Mutations in a minibinder against a bacterial carrier domain-containing protein

The target was a carrier domain-containing protein from Bacteria, and the binder was a 74-residue minibinder.

Target sequence: MTQEEINQRLSQLFKTVFKQPDLEIAPEMTASDVEGWDSITHLDLITAVEGEFNIEINGFDVMGLQNVGDLEKLVARKLEE

Starting binder sequence, the first parent sequence: SEEKEELLYYAKVQYGQIFQTLKTIRYLKRLLKENGGGEEDEAFFFSLEYLDELEEEYFEIFDFYFNLVQELQQ

Backbone model:
């Protein structure tokens, strides 16, 4: 799966989870940049990513996530495993 | 500052561990619902109620550390 495909799918998941069809993601974005990104939606987002890409994201992976770019890299890494 | 970065790292470790605990609790609840006796099995009902309470307690701690990480990253 290409990085463009990962970005497109992840973008759609963000719009769905945060109920914002106009939301545009960028690598430097954090939870503070997105309205409605709280602890609940964070768990929902990670669960949605696991299902979309058929990967497992554990607590060790989550502690390393600082922004959307980190999440994209994590997905790419998990898919190559 | 170095103190802020150390606190940030600690907070990230904590919420990562709690995230994993919450995943486990959610998995156990799903397993119980799929394989339990349902409305006629009192032992499974109380087990599900216990897991709901545990999830709520761990979610409060997760919420605290999630928000702490967001605050420290600013």
């Amino acid at each position: 799966m290409t990085q463009e495909e990962i970005n497109q799918r992840l973008s759609q998941l963000f719009k769905t989870v945060f109920k914002q069809p106009d939301l545009e993601i960028a690598p430097e974005m954090t939870a503070s940049d997105v309205e409605g990104w709280d602890s609940i939606t964070h768990l929902d987002l990670i669960t949605a990513v696991e299902g979309e890409f058929n990967i497992e994201i554990n607590g060790f992976d989550v502690m390393g996530l600082q922004n959307v770019g980190d999440l994209e890299k994590l997905v790419a890494r998990k898919l190559e495993e | 500052s170095e103190e802020k970065e150390e606190l940030l790292y600690y907070a990230k470790v904590q919420y990562g561990q709690i995230f994993q605990t919450l995943k486990t609790i959610r998995y156990l609840k799903r397993l119980l619902k799929e394989n339990g006796g349902g409305e006629e099995d009192e032992a499974f009902f109380f087990s599900l109620e216990y897991l709901d309470e545990l999830e709520e307690e761990y979610f409060e701690i997760f919420d605290f550390y999630f928000n702490l990480v967001q605050e420290l990253q600013q």

All structures and outcomes reported here are computer predictions, with binding judged from a model's own view of the interface; nothing was measured.

The first candidate, Tyr9Leu + Tyr15Trp, had a negative predicted effect, so the parent sequence was retained. Both residues lie on the binder's first helix. Tyr9 had no settled target contact before or after mutation. Tyr15 touched target Val62, and the larger Trp15 touched target His42 as well. Elsewhere, binder Phe62 lost its contact with target Leu43. The added contact did not translate into a gain, and the two mutations were not separated.

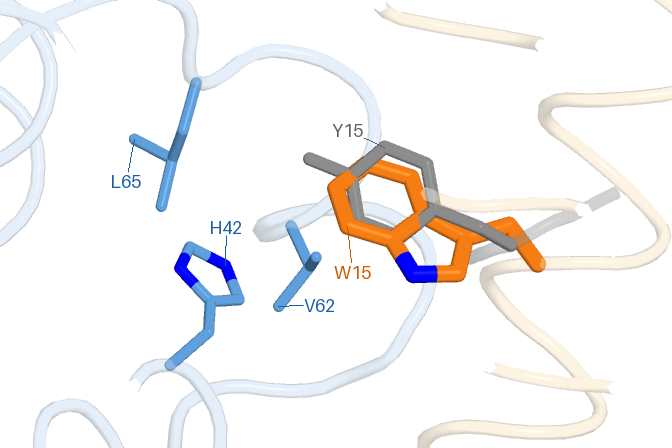
Close-up of Tyr15Trp, with the old side chain in gray, the new one in orange and target residues His42, Val62 and Leu65 in blue. Each close-up shows one of several predicted models, with close polar atoms joined by dashes; a bond that most other predictions lack is treated as absent in the text.

For Val13Ile + Gln20Asn, also on the first helix, the predicted effect was neutral, and neither mutation was carried forward. Ile13 kept the contact of Val13 with target Met63. Gln20 had touched target Asn58 and hydrogen-bonded through its side chain to the backbone of target Gly59; Asn20 kept only the hydrogen bond. Both replacements were chemically conservative, which probably explains the small change.

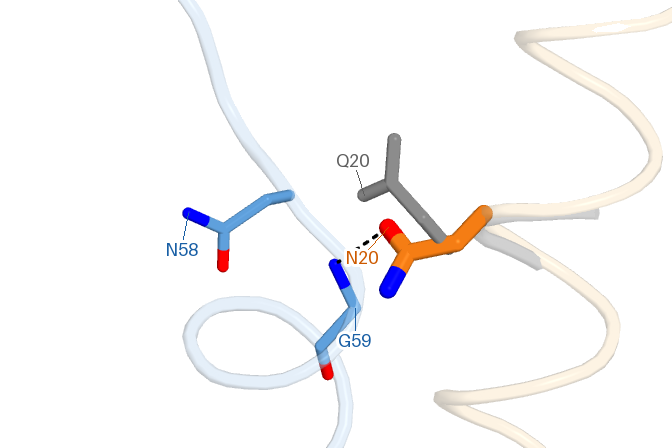
Close-up of Gln20Asn near target residues Asn58 and Gly59.

The predicted effect of Lys23Leu + Phe66Tyr was negative, and the parent sequence stood. On the first helix, Lys23 had formed salt bridges with target Glu50 and Glu56 and a hydrogen bond to the backbone of target Ile57. Leu23 made only slight contacts. On the second helix, Tyr66 kept the contacts of Phe66 with target Asp38, Ser39 and His42. Loss of a positive charge facing two acidic residues is a likely contributor, though the pair was tested together.

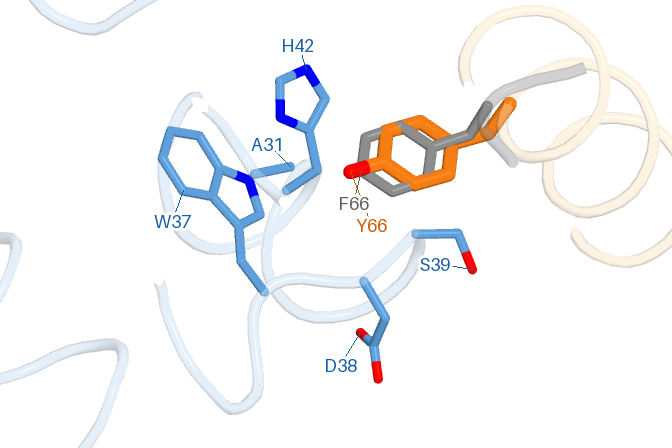
Close-up of Phe66Tyr with target residues Ala31, Trp37, Asp38, Ser39 and His42.

Arg26His + Phe59Met gave a positive predicted effect, and both mutations entered the parent sequence. Arg26, on the first helix, had lightly touched target Leu43 and Thr47, whereas His26 had no settled contact. Phe59, on the second helix, had touched target Ser39, Ile40 and Leu43; Met59 kept only Leu43. The contacts became fewer, so they do not explain the improvement.

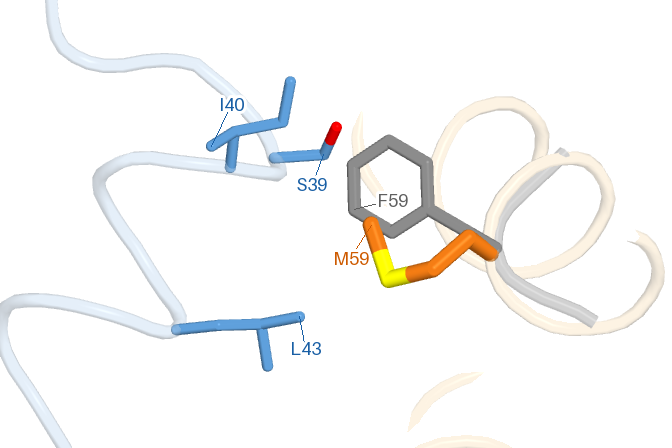
Close-up of Phe59Met with target residues Ser39, Ile40 and Leu43.

With Lys12Gln + His26Arg, the predicted effect was neutral and the parent sequence was unchanged. Both positions are on the first helix, and the second mutation restored the starting residue. Gln12 made a firmer contact with target Met63 than Lys12 had, while Arg26 touched target Leu43. Binder Tyr15 and Met59 also gained contacts, with target Met63 and Ile40 respectively. These additions were evidently worth little in the prediction.

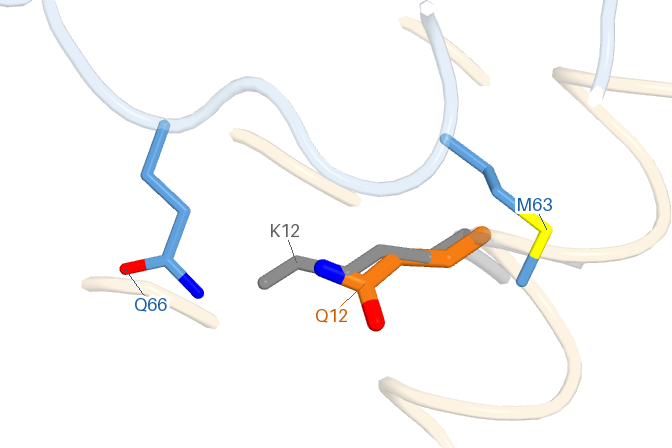
Close-up of Lys12Gln with target residues Met63 and Gln66.

Gln20Asn + Gln73Trp likewise had a neutral predicted effect and was not adopted. Asn20 again preserved the side-chain hydrogen bond to the backbone of target Gly59. At position 73, on the second helix, Gln had touched target Gln66; the larger Trp also reached target Gly64 and Leu65. Against this, binder Val13 lost its contact with target Met63 while Lys12 gained one, a rearrangement that may have offset any benefit.

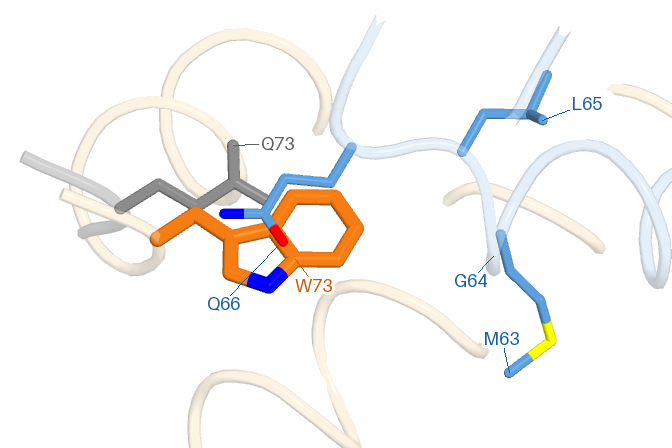
Close-up of Gln73Trp with target residues Met63, Gly64, Leu65 and Gln66.

Phe19Gln + Phe62Ile had a strongly negative predicted effect, leaving the parent sequence in place. Phe19, on the first helix, had covered target Leu43, Ile46, Asn58 and Val62; Phe62, on the second, had touched target Ser39 and Leu43. The model could not place the new complex reliably, so no replacement contacts can be described. Putting polar Gln where Phe met a largely hydrophobic patch is a plausible cause, but the mutations were not isolated.

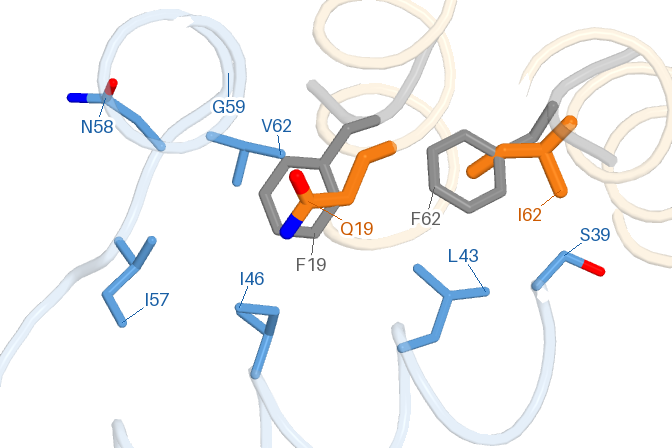
Close-up of Phe19Gln and Phe62Ile with target residues Ser39, Leu43, Ile46, Ile57, Asn58, Gly59 and Val62.

The candidate Gln20Tyr + Phe62Met also showed a strongly negative predicted effect and was set aside. In the parent sequence, the Gln20 side chain hydrogen-bonded to the backbone of target Gly59, and Phe62 touched target Ser39 and Leu43. The predicted placement was again unreliable. Tyr is bulkier than Gln and lacks its amide, which may have cost the hydrogen bond, but the share due to Met62 is unknown.

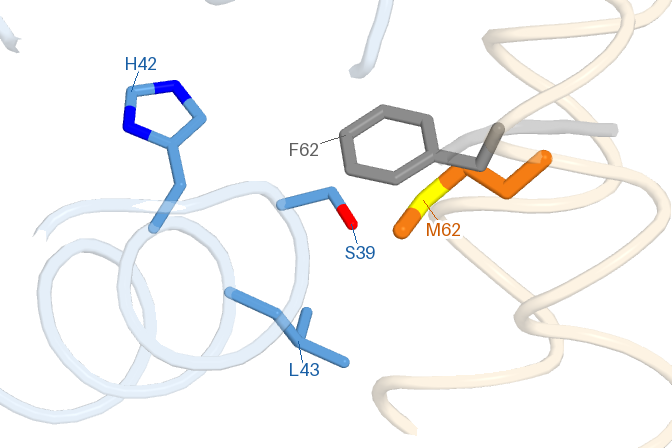
Close-up of Phe62Met with target residues Ser39, His42 and Leu43.

Tyr15Val + Phe19Lys + Phe66His + Gln73Gly had a strongly negative predicted effect; none of the four was kept. Tyr15 had touched target Val62 and hydrogen-bonded to its backbone, Phe19 had covered the Leu43, Ile46, Asn58 and Val62 patch, Phe66 had met target Asp38, Ser39 and His42, and Gln73 had touched target Gln66. No dependable pose was available for the replacements. Three aromatic side chains were removed or made more polar at once, a probable but unapportioned cause.

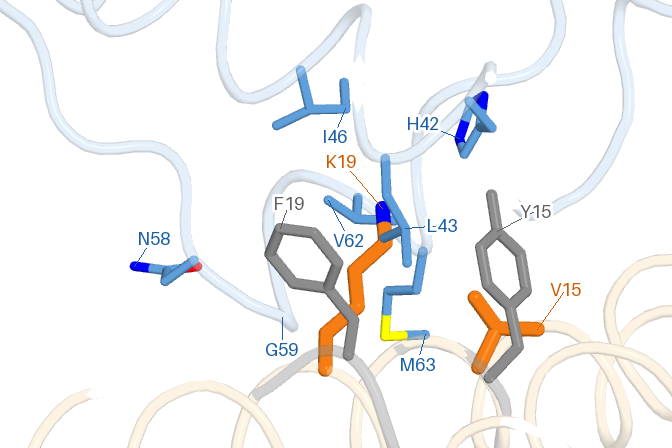
Close-up of Phe19Lys and Tyr15Val, laid onto the earlier design's pose, with target residues His42, Leu43, Ile46, Asn58, Gly59, Val62 and Met63.

A strongly negative predicted effect was also obtained for Gln20Leu + Phe66Thr, and the parent sequence remained. Leu20 cannot make the side-chain hydrogen bond that Gln20 made to the backbone of target Gly59. Thr66 is much smaller than the Phe that had touched target Asp38, Ser39 and His42. Either loss could have contributed; the new pose was too uncertain to show which.

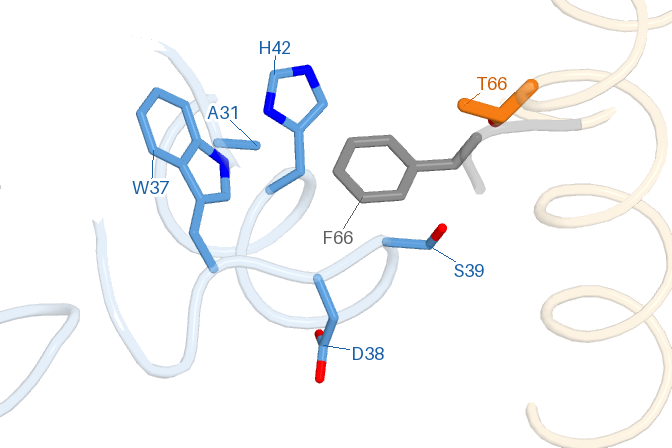
Close-up of Phe66Thr with target residues Ala31, Trp37, Asp38, Ser39 and His42.

For Phe62Gln + Gln73Thr, both on the second helix, the predicted effect was strongly negative and the parent sequence was kept. Here the pose was clear. Gln62 hydrogen-bonded to the backbone of target Ser39 but lost the contacts of Phe62 with target Ser39 and Leu43. Thr73 lost the contact with target Gln66, and binder Lys23 lost its salt bridge with target Glu56. The new hydrogen bond apparently did not compensate for the lost hydrophobic surface.

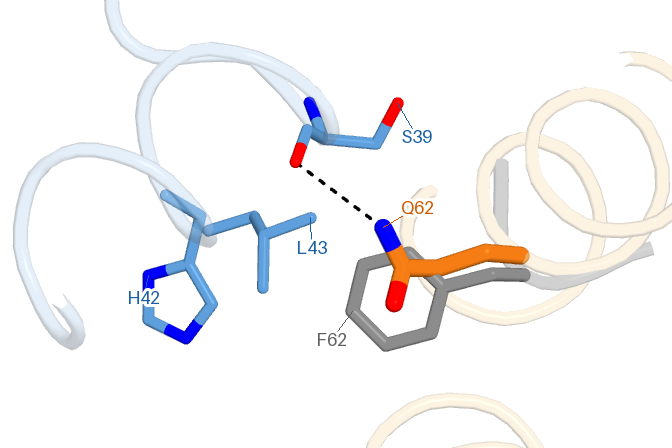
Close-up of Phe62Gln with target residues Ser39, His42 and Leu43.

Phe19Leu + Met59Ile had a negative predicted effect and was not carried forward. Leu19 still touched target Leu43 and Val62 but no longer Ile46 or Asn58. Ile59 lost the contact of Met59 with target Leu43 and only grazed Ile40. The smaller size of Leu19 probably reduced coverage of the patch, although the change at position 59 may also have mattered.

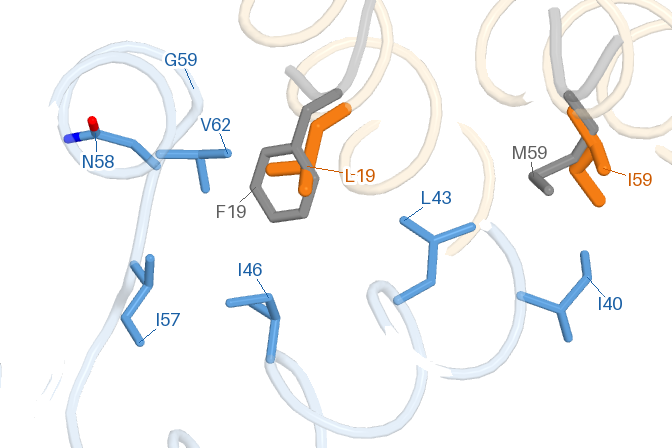
Close-up of Phe19Leu and Met59Ile with target residues Ile40, Leu43, Ile46, Ile57, Asn58, Gly59 and Val62.

Lys12Gln + His26Arg + Met59Glu + Phe62Leu produced a positive predicted effect, and all four mutations joined the parent sequence. Gln12 touched target Met63, and Arg26 touched target Leu43 and formed a salt bridge with target Asp44. Glu59 exchanged a contact with target Leu43 for one with Ile40, while Leu62 kept Ser39 but lost Leu43. Since the first two mutations had been neutral as a pair, the improvement appears to depend on Met59Glu, Phe62Leu or the combination; the contacts do not settle which.

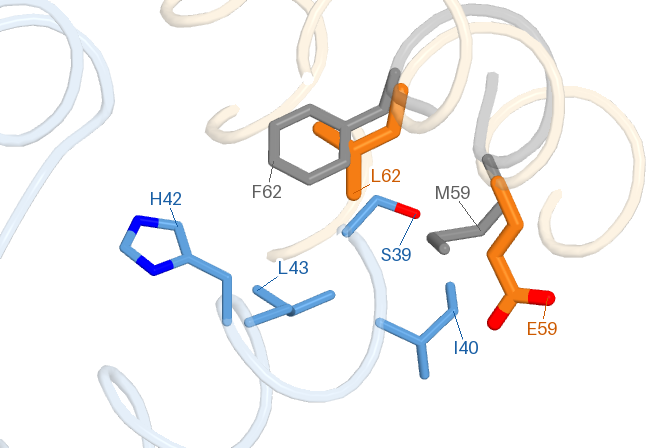
Close-up of Phe62Leu and Met59Glu with target residues Ser39, Ile40, His42 and Leu43.

Leu62Ser + Phe66Gln, on the second helix, had a strongly negative predicted effect, and the parent sequence was retained. Ser62 made only a slight contact with target Ser39. Gln66 touched Ser39 and hydrogen-bonded to its backbone, but lost target Ala31, Asp38 and His42. Replacing two hydrophobic side chains with polar ones probably weakened the predicted interface.

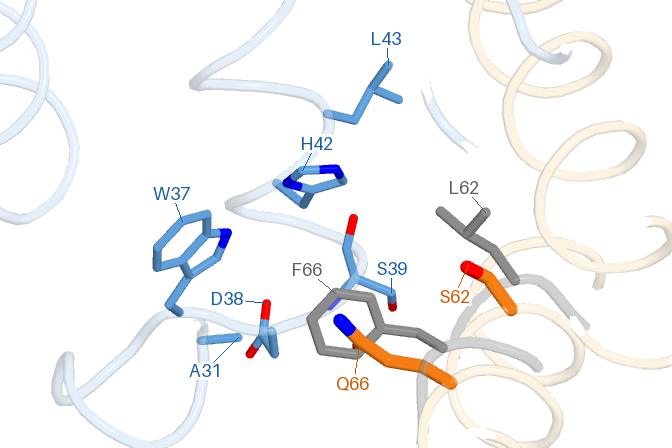
Close-up of Phe66Gln and Leu62Ser with target residues Ala31, Trp37, Asp38, Ser39, His42 and Leu43.

The predicted effect of Phe66Trp + Gln73Trp was positive, and both mutations were added to the parent sequence. Trp66 kept the contacts of Phe66 with target Ala31, Asp38, Ser39 and His42 and added Trp37. Trp73 touched target Leu65 and Gln66, where Gln73 had made only a slight contact with Gln66. The larger aromatic surface is a likely reason, but the two contributions were not separated.

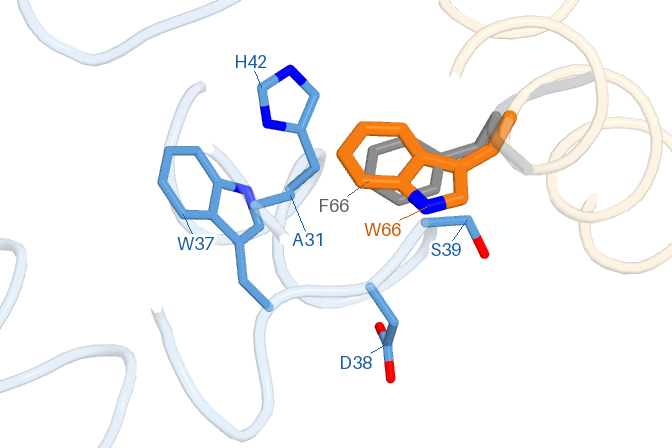
Close-up of Phe66Trp with target residues Ala31, Trp37, Asp38, Ser39 and His42.

Val13Ile + Asp41Gly had a neutral predicted effect, and neither was adopted. Ile13 again maintained the contact with target Met63, as expected for a similar hydrophobic residue. Position 41, in the binder's loop, had no settled target contact with either residue. Binder Tyr9 lost its contact with target Met63, without visible consequence.

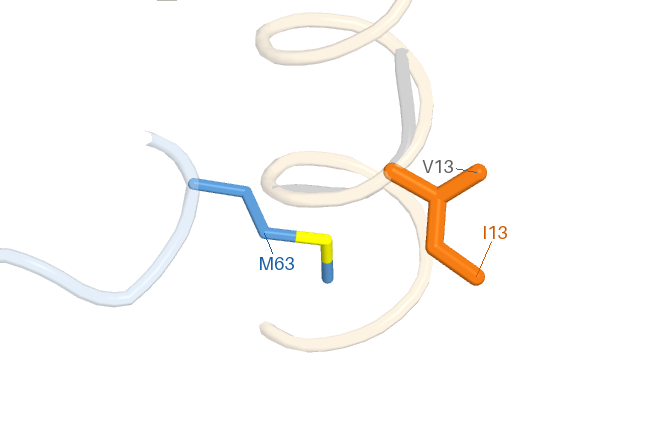
Close-up of Val13Ile with target residue Met63.

Gln20Tyr + Leu62Met had a negative predicted effect, and the parent sequence was unchanged. Tyr20 lost both the contact with target Asn58 and the hydrogen bond to the backbone of target Gly59. Met62 kept target Ser39 and added Ile40 and Leu43, while binder Asp63 lost its close contact with Ser39. The missing polar interaction at position 20 may have outweighed the additional contacts of Met62.

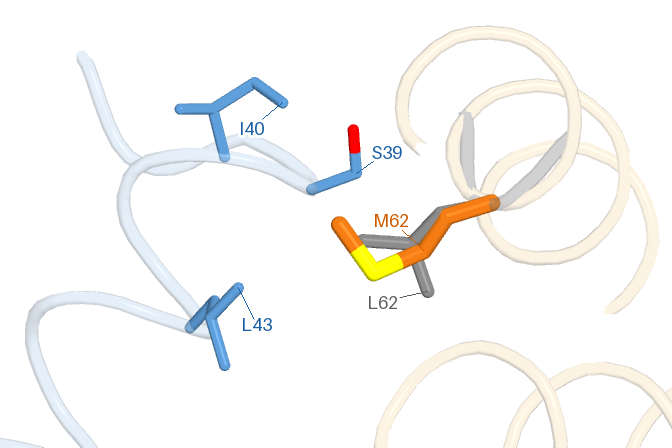
Close-up of Leu62Met with target residues Ser39, Ile40 and Leu43.

For Phe19Tyr + Leu22Lys + Glu59Asp + Leu62Ala, the predicted effect was strongly negative, and none was kept. Tyr19 retained target Leu43, Ile46 and Val62, gained Asn58 and Gly59, and hydrogen-bonded to the backbone of target Ile57. Lys22 still touched target Leu43. Asp59, however, lost target Ile40, and the small Ala62 only brushed Ser39. Those losses may have contributed, but the contacts do not account for the size of the decline.

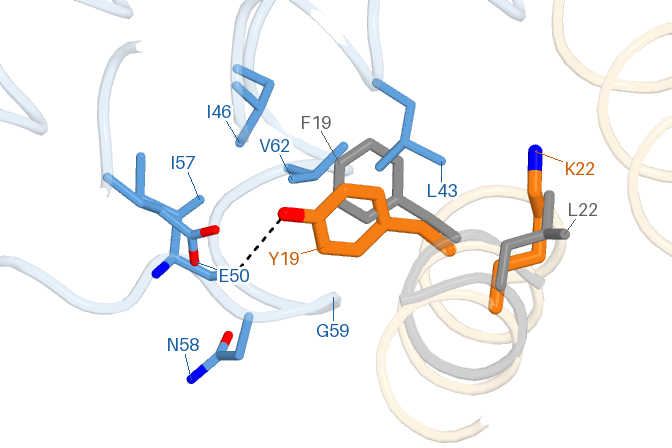
Close-up of Phe19Tyr and Leu22Lys with target residues Leu43, Ile46, Glu50, Ile57, Asn58, Gly59 and Val62.

The best design overall was therefore the parent sequence formed by Phe66Trp + Gln73Trp. Relative to the start it carried Lys12Gln, Phe59Glu, Phe62Leu, Phe66Trp and Gln73Trp, with Arg26 back to its original identity, and its predicted improvement was large.

Final binder sequence: SEEKEELLYYAQVQYGQIFQTLKTIRYLKRLLKENGGGEEDEAFFFSLEYLDELEEEYEEILDFYWNLVQELWQ

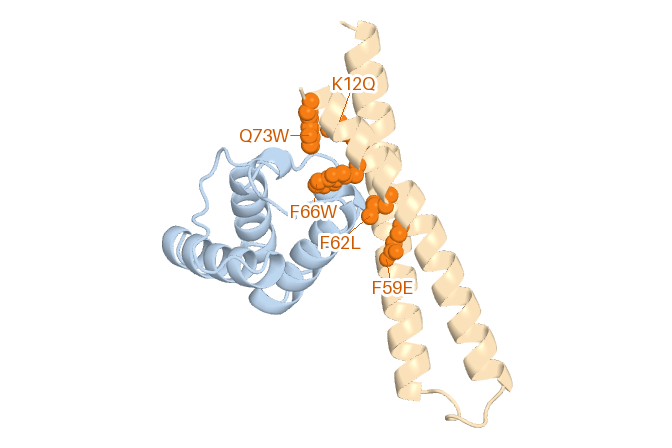
The whole final complex, with the target in pale blue, the binder in pale orange and the side chains that differ from the start as orange spheres.

Taken together, the predictions favor a binder that covers the target's hydrophobic surface and pairs with the polar groups around it. On the first helix, Phe19 was the preferred residue against target Leu43, Ile46 and Val62: every candidate replacing it with Gln, Lys, Leu or Tyr declined, though always alongside other mutations. Position 13 accepted Val or Ile against target Met63. Position 20 favored a side-chain amide, Gln or Asn, able to hydrogen-bond to the backbone of target Gly59; candidates with Tyr or Leu there declined. Lys23 suited acidic target Glu50, and Arg26 could pair with target Asp44, although His26 also appeared in an improved candidate.

On the second helix, position 66 favored a large aromatic residue, with Trp in the best design; candidates with His, Thr or Gln fell sharply. Position 62 favored Leu in the final context, while polar or very small residues are best avoided; Ile and Met also appeared only in declining candidates, so hydrophobicity alone was not sufficient. Trp73 was neutral in one pairing and part of a gain in another, whereas Gly and Thr accompanied large declines. Position 59 remains unresolved: Met and then Glu arrived with improvements that their contacts do not explain. Because mutations were tested in groups, these preferences are best treated as hypotheses for single-mutation tests and for experiment.